Fitting a nanobody to a spore coat protein U/FanG domain

The surface this nanobody covers is a patch of beta strands and adjoining loops on its target, a spore coat protein U/FanG domain-containing protein. The patch mixes hydrophobic side chains with small polar ones and a few acids.

Target sequence: MAALMGAMLAVAVPAHAADTVTSNLGVSAVVLDTCTLNAATALSFASIDNSAPTSQAVPGSLAVVCTSTRSGISVSLGAGENASGGTRRMISTDGNYLPYSVYADAGHSSAVAAAENIYSGDVTAAIPLVIPVYGQIPAGSYNAGLYSDTILVTLTY

Starting nanobody: QLQLVESGGGLVQAGGSLRLSCTASGRTYAMGWFRQGPGKEREFVALIVVDEGTTYYADSVKGRFTISRDNAKNTLYLQMNSLKSEDTAVYYCAAEPPYPSRTPRKWYWGKGTRVTVSS

Backbone model:
């Protein structure tokens, strides 16, 4: 049995002193105050003679851009995916390891240990902060192969 | 101390082109261009990381301005195309020397060169 509630098709007309209907419109905005971090240039080592005893060094960089000027930001480097005993290592497709170090300076005098900041300081709104990163492979005998590693870079702002 | 000397400013009609130059007296890690319009704060225009060649641009100039460097002459360039009246400013060359450590960064500044874009 369908109860057609037939419904009171007639709509009651409200009676009031003023013919107005009001409602609230919410107005809100979010102003974002954010930073971005990019690895602008990877560390790419040249081919290594597995019998040559010379070290190799290469430059790279990171870039930070923030929407507002900030003080007290920091950028830190992880250990990479193949570290052993506090030493960063690359791994070859054959499972061989190749140690490398990371420095904050071209003279290789300011080593950056795992979880250590490569940068602490200020950033100016909309101006790229470019942070140099220097990789170095020590002299030594290494198995032939194609070596890689990945370092997690963390911006704290 | 690092010294920077700009040149190439002048008067140019809207839609025109101009090339700025800046010669540095010593080694640099990064060099860039900043500008300050009448009654405005200094703003970033473009940056190049010297040895890598990586470039960065303010959104307002992307596609119109090109930063480049002649390493042999230790000279920075800014090629400005499709100039607009809002590009009128004093343009400053700036540079960071190579840092021996990761502690405080310091920009060195030129005296600036004036660019006026007439309609």
């Amino acid at each position: 049995m369908a109860a057609l509630m037939g419904a009171m098709l007639a709509v009651a007309v409200p009676a009031h002193a003023a013919d107005t209907v009001t409602s609230n419109l919410g107005v809100s905005a979010v102003v974002l105050d954010t930073c971005t971090l990019n690895a602008a240039t990877a560390l790419s080592f040249a081919s290594i003679d597995n019998s040559a005893p010379t070290s190799q060094a290469v430059p790279g960089s990171l870039a930070v851009v923030c929407t507002s000027t900030r003080s007290g930001i920091s950028v830190s480097l992880g250990a990479g995916e193949n570290a052993s005993g506090g030493t960063r290592r690359m791994i070859s497709t054959d499972g061989n390891y190749l140690p490398y170090s990371v420095y904050a300076d071209a003279g290789h005098s300011s080593a950056v240990a795992a979880a250590e900041n490569i940068y602490s300081g200020d950033v100016t709104a909309a101006i790229p902060l470019v942070i140099p990163v220097y990789g170095q492979i020590p002299a030594g005998s290494y198995n032939a192969g194609l070596y890689s590693d990945t370092i997690l870079v963390t911006l704290t702002y | 101390q690092l010294q920077l000397v700009e040149s190439g400013g002048g008067l140019v009609q809207a839609g025109g082109s101009l090339r700025l130059s800046c010669t540095a007296s010593g080694r640099t890690y990064a060099m860039g261009w900043f500008r300050q319009g009448p009654g405005k704060e200094r703003e970033f225009v473009a940056l190049i990381v010297v040895d890598e060649g990586t470039t960065y641009y303010a959104d307002s100039v992307k596609g119109r301005f090109t930063i480049s460097r002649d390493n042999a002459k230790n000279t920075l360039y800014l090629q400005m195309n499709s100039l607009k009246s809002e590009d009128t400013a004093v343009y400053y060359c700036a540079a960071e020397p190579p840092y021996p450590s990761r502690t405080p960064r310091k920009w060195y500044w030129g005296k600036g060169t004036r660019v006026t874009v007439s309609s």

Every structure and outcome here comes from a prediction model, so the effects on binding are plausible guesses rather than measurements. Residues are numbered sequentially along each chain, not by an antibody scheme. A script picks the swaps, and each variant is built on and compared with the template, the best design so far.

Q: What does p.Ala30Leu do in CDR1, the nanobody's first binding loop?

A: Predicted affinity rises sharply. Ala30 has no steady contact with the target, whereas the longer leucine reaches Val130 on a target strand. Burying these two hydrophobic side chains together probably explains the gain. This variant becomes the template.

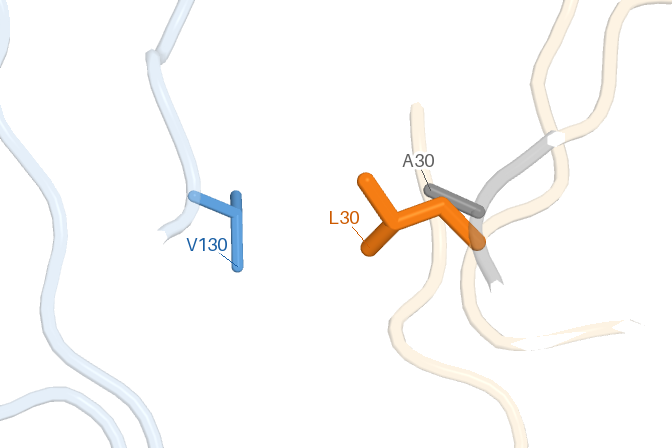
The p.Ala30Leu swap beside target Val130, with the old side chain in gray, the new one in orange and the target in blue. In every panel, a dashed line is a polar contact in that particular model; the discussion ignores those that don't recur across predictions.

Q: How does p.Glu52Gly, in CDR2, fare?

A: It ranks lower. Glu52 hydrogen-bonds to target Thr41 and Ser61 and rests against Thr41 and Gly60. Glycine has no side chain and keeps none of this, which suggests that the glutamate's reach to those hydroxyl groups is useful. The template keeps Glu52.

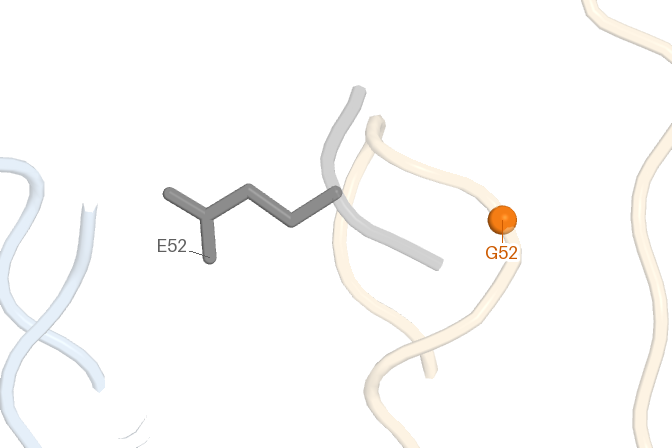
The p.Glu52Gly swap, with the old binder laid onto the new pose and no target residue close enough to draw.

Q: What about p.Tyr56His, on the strand after CDR2?

A: Predicted affinity falls steeply. Tyr56 lies across target Ala63, Pro128 and Val130, while histidine only grazes them. Its smaller, more polar ring seems a poor cover for this hydrophobic patch, and the tyrosine stays.

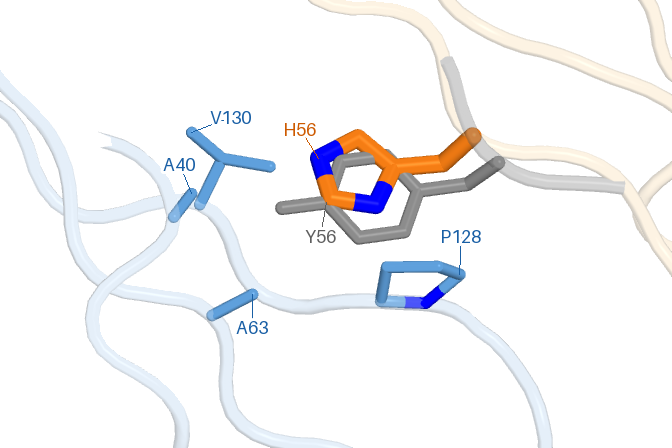
The p.Tyr56His swap with target Ala40, Ala63, Pro128 and Val130.

Q: What happens when p.Glu52Tyr is paired with p.Pro100Phe in CDR3?

A: The variant ranks far lower and is dropped. In the template, Glu52 bonds to target Thr41 and Ser61, and Pro100 brushes target Asp105 and Ser109. With both aromatic rings in place, the binder cannot be positioned reliably, so there are no new contacts to interpret and neither swap can be singled out.

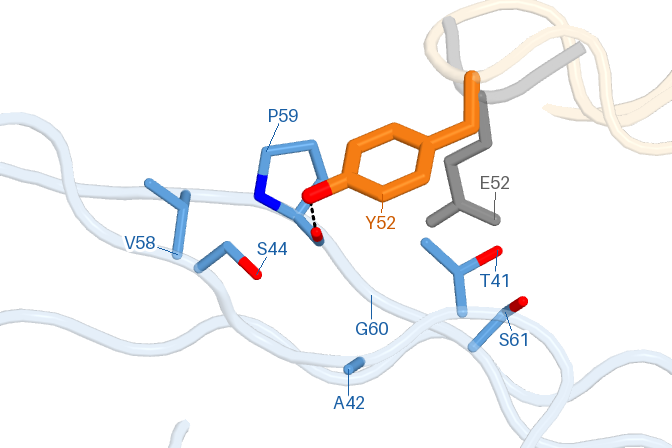
The p.Glu52Tyr swap among target residues including Thr41, Pro59, Gly60 and Ser61.

Q: How does p.Glu52Leu do alongside the CDR3 swap p.Arg105Ile?

A: Predicted affinity decreases greatly. Leucine and isoleucine side chains cannot make hydrogen bonds, so they cannot replace those from Glu52 to target Thr41 and Ser61, or from Arg105 to the backbone of target Val130. That is a plausible cause, though the new pose is too uncertain to confirm it. The template stands.

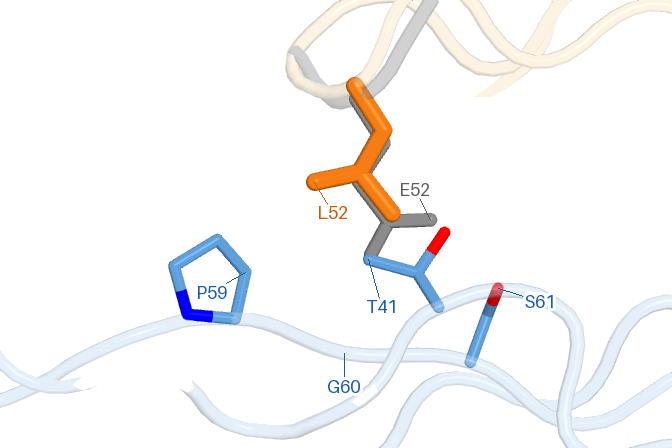
The p.Glu52Leu swap near target Thr41, Pro59, Gly60 and Ser61, with the variant laid onto the earlier design's pose.

Q: And if p.Arg105Ile comes with p.Arg102Gly instead?

A: This ranks far lower too, and is set aside. The template's Arg102 leans on target Ala104, bonds to the backbone of Ala111 and forms a salt bridge with Glu116. Removing both arginines strips two positive charges and their hydrogen-bond donors from CDR3, presumably loosening the loop's hold. No trustworthy pose emerges.

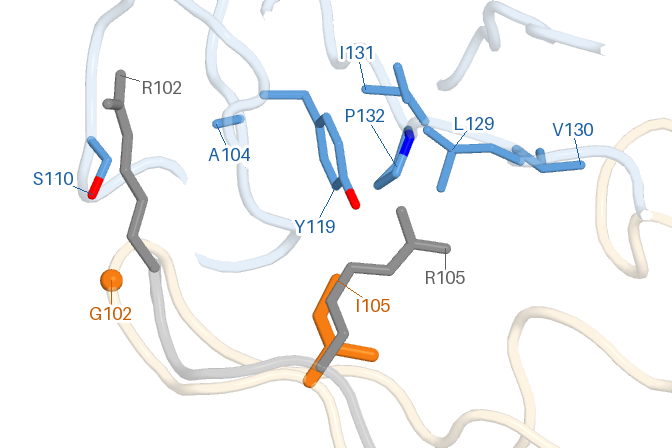
The p.Arg105Ile and p.Arg102Gly swaps near target Ala104, Ser110, Tyr119 and Val130, with the variant laid onto the earlier design's pose.

Q: What comes of p.Tyr29Phe in CDR1 with p.Pro104Asn in CDR3?

A: Predicted affinity increases. Phe29 sits against target Val130 and Pro132 just as tyrosine does, and binder position 104 has no steady contact before or after. The gains lie elsewhere: the binder's Leu47, Tyr99 and Pro100 now meet target Pro128, Asp105 and Pro132, respectively. Losing a hydroxyl or a rigid proline may let the binder settle differently. Both swaps join the template.

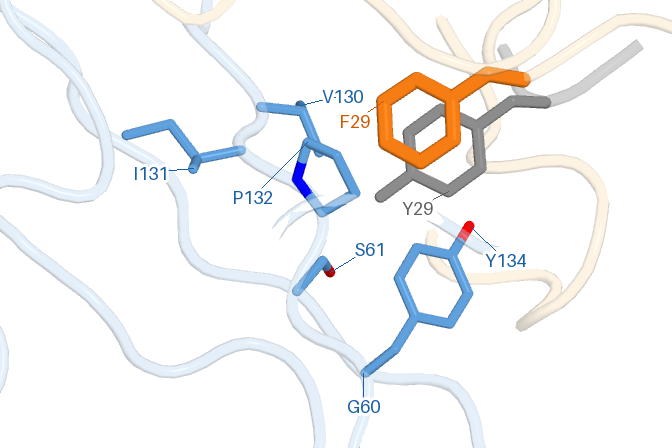
The p.Tyr29Phe swap with target residues including Val130, Ile131, Pro132 and Tyr134.

Q: Where do p.Leu30Phe and the CDR2 swap p.Thr54Leu leave the design?

A: It ranks far lower. Phe30 only skims target Val130, where leucine fits snugly. Leu54 trades threonine's hydrogen bond to target Thr41 for glancing contacts, and nearby binder Glu52 loses its bonds to target Thr41 and the Ser61 backbone. Extra bulk at either site may unseat the loops. Neither swap is kept.

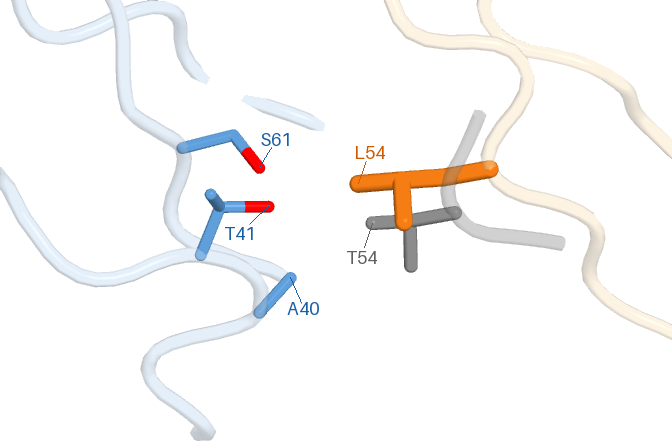
The p.Thr54Leu swap beside target Ala40, Thr41 and Ser61.

Q: What does p.Arg105Tyr do on its own?

A: Predicted affinity is about unchanged. Arg105 lies along target Tyr119 and Leu129 and bonds to the Val130 backbone. Tyrosine loses that bond but extends the packing to target Ile131 and Pro132, while other binder contacts come and go. The trade appears even, so a positive charge here seems dispensable. The template retains arginine.

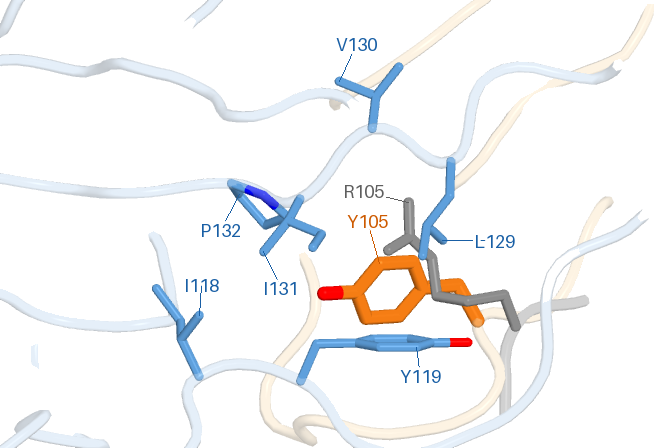
The p.Arg105Tyr swap with target Ile118, Tyr119 and Leu129 through Pro132.

Q: What is the effect of p.Thr54Met plus p.Arg102Ile?

A: Predicted affinity falls. Met54 lacks threonine's bond to target Thr41. Ile102 finds hydrophobic contact with target Ala104, Ile118 and Tyr119, but gives up arginine's salt bridge to Glu116 and its hydrogen bonds to Ser110 and the backbones of Asn117, Ile118 and Ser120. The new packing apparently cannot repay the polar losses, and the template is unchanged.

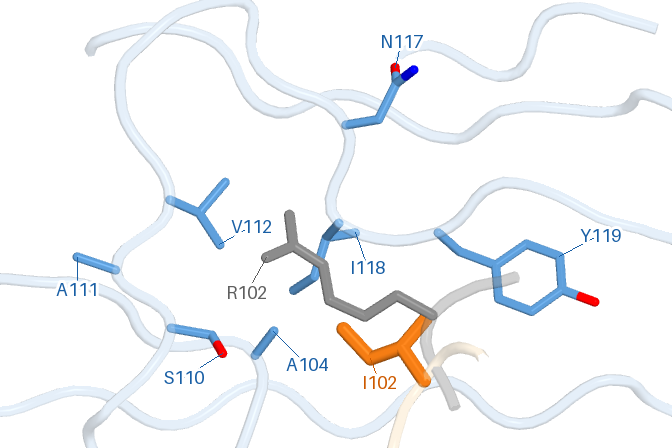
The p.Arg102Ile swap among target residues including Ala104, Ser110, Ile118 and Tyr119.

Q: How do p.Pro100Gln and p.Thr103Ile work together in CDR3?

A: The pair ranks lower and is not carried forward. Gln100 loses proline's contact with target Pro132 and finds no steady replacement. Binder position 103 only brushes the target around Ser120, whether threonine or isoleucine. Other contacts are both gained and lost, so the cause is unclear.

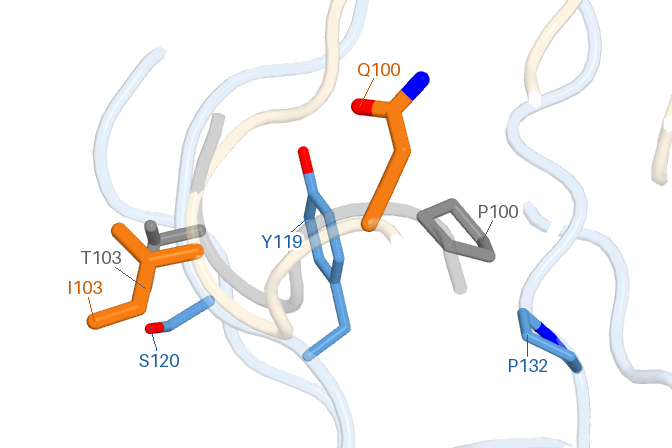
The p.Thr103Ile and p.Pro100Gln swaps with target Tyr119, Ser120 and Pro132.

Q: What follows from p.Leu47Ala, just before CDR2, with p.Arg105Phe?

A: Predicted affinity decreases sharply, and the modelled pose is unreliable. In the template, Leu47 rests on target Pro128, which alanine may be too short to reach. Phenylalanine cannot make Arg105's bond to the target Val130 backbone. Since tyrosine is tolerated at 105, suspicion leans toward the alanine, but no variant isolates it. Both swaps are discarded.

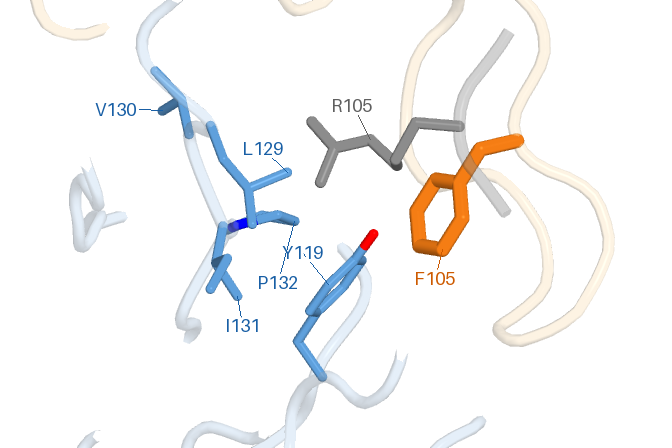
The p.Arg105Phe swap near target Tyr119 and Leu129 through Pro132, with the variant laid onto the earlier design's pose.

Q: How does p.Thr54Ile with p.Pro100Asp compare?

A: It ranks far lower, so the template holds. Ile54 presses against target Ala40 and Thr41 but lacks threonine's hydrogen bond. Asp100 leaves target Pro132 and grazes target Asp105, where like charges may repel. The binder's Arg102 also loses its bonds to the target backbone at Ile118 and Ser120, hinting at a wider disturbance of CDR3.

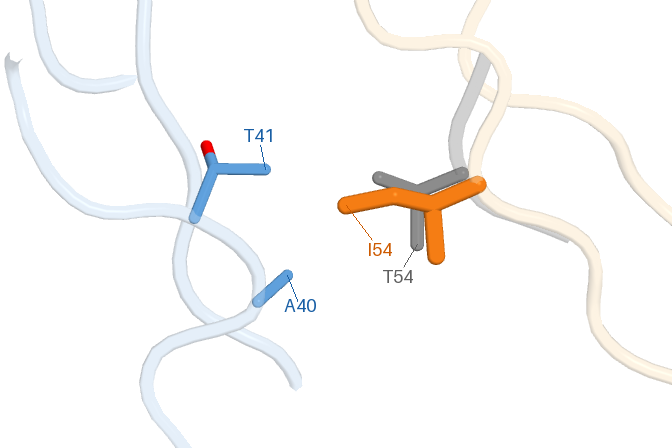
The p.Thr54Ile swap beside target Ala40 and Thr41.

Q: What do p.Glu52Asp and p.Arg105Glu do as a pair?

A: Predicted affinity falls a long way, with no dependable pose to inspect. Aspartate keeps Glu52's charge but may fall short of target Thr41 and Ser61. Glutamate reverses Arg105's charge and cannot donate its hydrogen bond to the target Val130 backbone. Either could be responsible, and neither is kept.

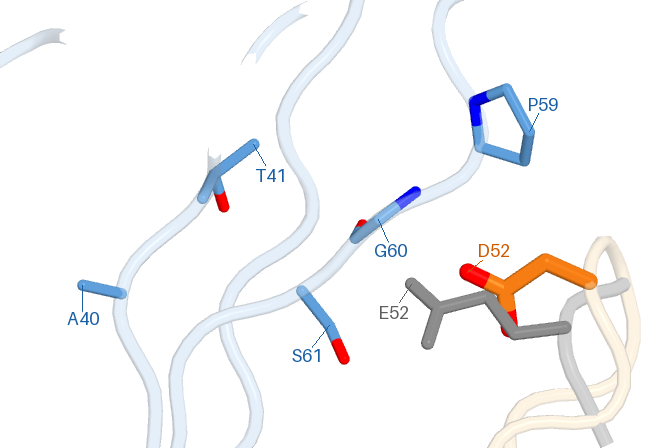
The p.Glu52Asp swap with target Ala40, Thr41, Pro59, Gly60 and Ser61.

Q: What about p.Pro100Tyr alone?

A: It ranks about level with the template, which stays in place. Tyrosine rests on target Asp105 instead of proline's partner, Pro132, while the binder's Tyr99 loses its own contact with Asp105. This looks like a reshuffle with no net gain, and it suggests that position 100 need not touch target Pro132.

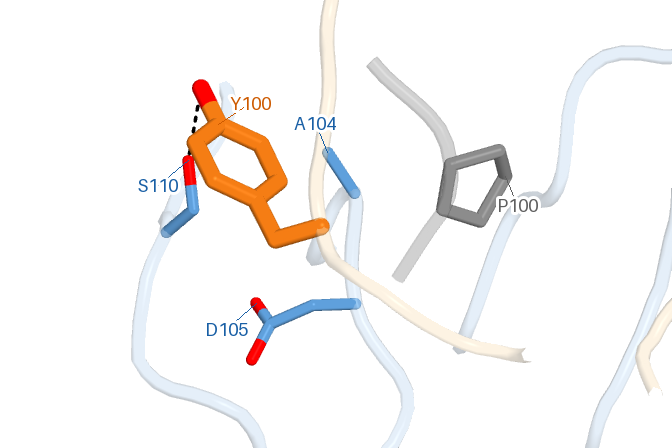
The p.Pro100Tyr swap near target Ala104, Asp105 and Ser110, with the old binder laid onto the new pose.

Q: What happens when p.Pro100Asp meets p.Arg102Ile?

A: Predicted affinity decreases steeply. Asp100 loses proline's contact with target Pro132 and holds nothing steadily. Ile102 touches target Tyr119 in place of arginine's whole polar network. The pair also makes CDR3 more negative near target Asp105 and Glu116, which may add to the cost. The template carries on.

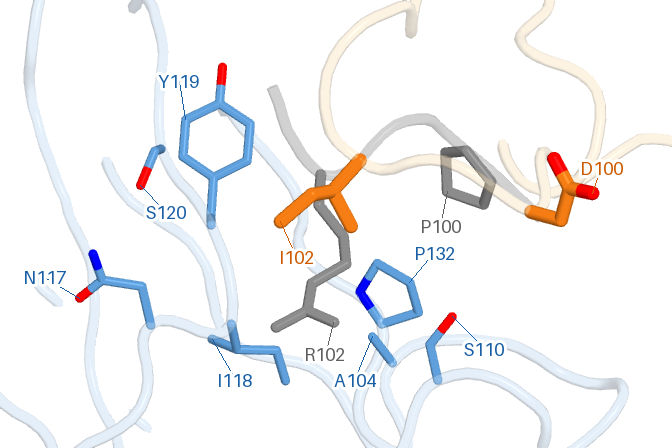
The p.Arg102Ile and p.Pro100Asp swaps with target residues including Ala104, Ser110, Tyr119 and Pro132.

Q: How does the CDR3 swap p.Ser101Asp fare?

A: The variant ranks lower and is left behind. Ser101 only brushes target Tyr119, and aspartate has no steady contact, so little is lost directly. However, hydrogen bonds disappear between binder Thr54 and target Thr41, and between binder Arg102 and the target Ile118 backbone. The effect may be indirect, through loop shape or charge.

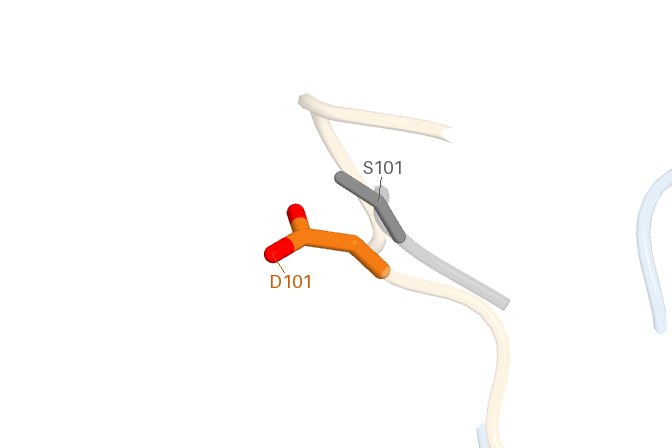
The p.Ser101Asp swap, with no target residue close enough to draw.

Q: What comes of p.Pro98Asp with p.Tyr99Thr, also in CDR3?

A: Predicted affinity rises. Pro98 has no steady contact, but Asp98 nestles against target Ala106 and hydrogen-bonds to its backbone. Thr99 gives up most of tyrosine's contact with the target loop from Asp105 to Gly107. Elsewhere, binder Asp51 gains a bond to target Tyr134 and the Pro100 backbone gains one to target Ser110, though some contacts go, including Thr54's bond to target Thr41. The smaller residue at 99 may let aspartate approach the loop, but the credit cannot be divided. Both swaps enter the template.

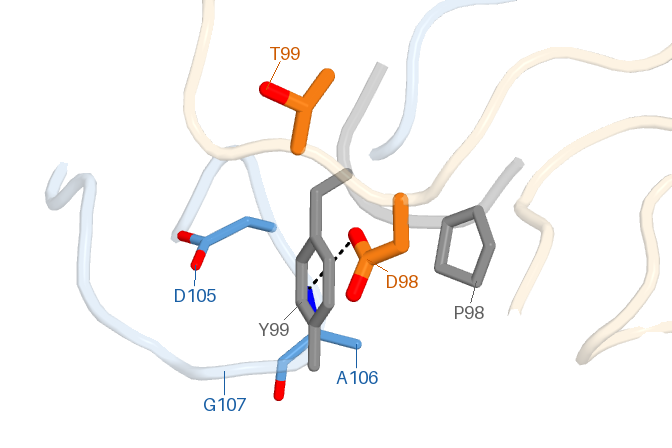
The p.Tyr99Thr and p.Pro98Asp swaps beside target Asp105, Ala106 and Gly107.

That template is the best design overall and ranks far higher than the starting nanobody, with a confidently predicted interface. It carries p.Tyr29Phe, p.Ala30Leu, p.Pro98Asp, p.Tyr99Thr and p.Pro104Asn.

Final nanobody: QLQLVESGGGLVQAGGSLRLSCTASGRTFLMGWFRQGPGKEREFVALIVVDEGTTYYADSVKGRFTISRDNAKNTLYLQMNSLKSEDTAVYYCAAEPDTPSRTNRKWYWGKGTRVTVSS

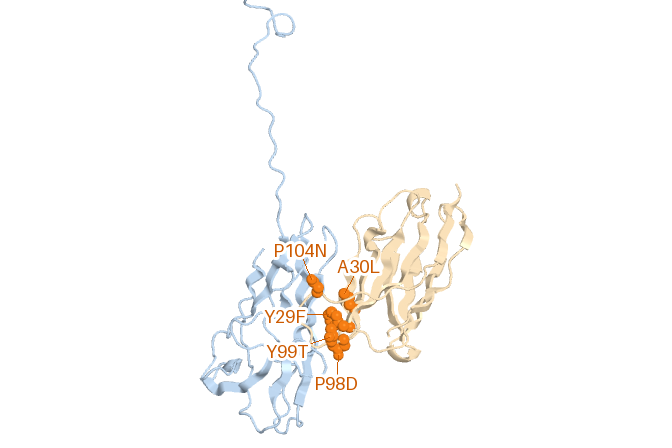
The whole final complex, with the target in pale blue, the binder in pale orange and the side chains that differ from the start as orange spheres.

On this target, the predictions favor a well-fitted hydrophobic cover over the stretch from Ile127 to Pro132. The binder's Phe29, Leu30 and Tyr56 gather around target Val130, while its Phe34, Phe44 and Leu47 cover target Ile127 and Pro128. The clearest evidence, from single swaps, is for leucine over alanine at 30 and tyrosine over histidine at 56.

Around that core, they favor polar side chains that reach specific partners: glutamate at binder position 52 for target Ser61, and arginine at 102 for target Glu116 and the nearby backbone, although that arginine is only ever replaced in paired swaps. In the final model, binder Asp98 also holds the target backbone at Ala106, and binder Asn104 bonds to target Tyr119 and Asp122. Binder positions 100 and 105 each accept tyrosine with little predicted change.

The predictions argue against shrinking the hydrophobic cover or stripping the side chain from position 52. Less certainly, since these swaps come in pairs, they disfavor phenylalanine at 30, hydrophobic replacements at 52, 54 and 102, and isoleucine, phenylalanine or glutamate at 105. Acids in CDR3 need careful placement: variants with a new one at 100, 101 or 105 all rank lower, and the one that ranks higher puts it at 98, where the target backbone offers a hydrogen bond.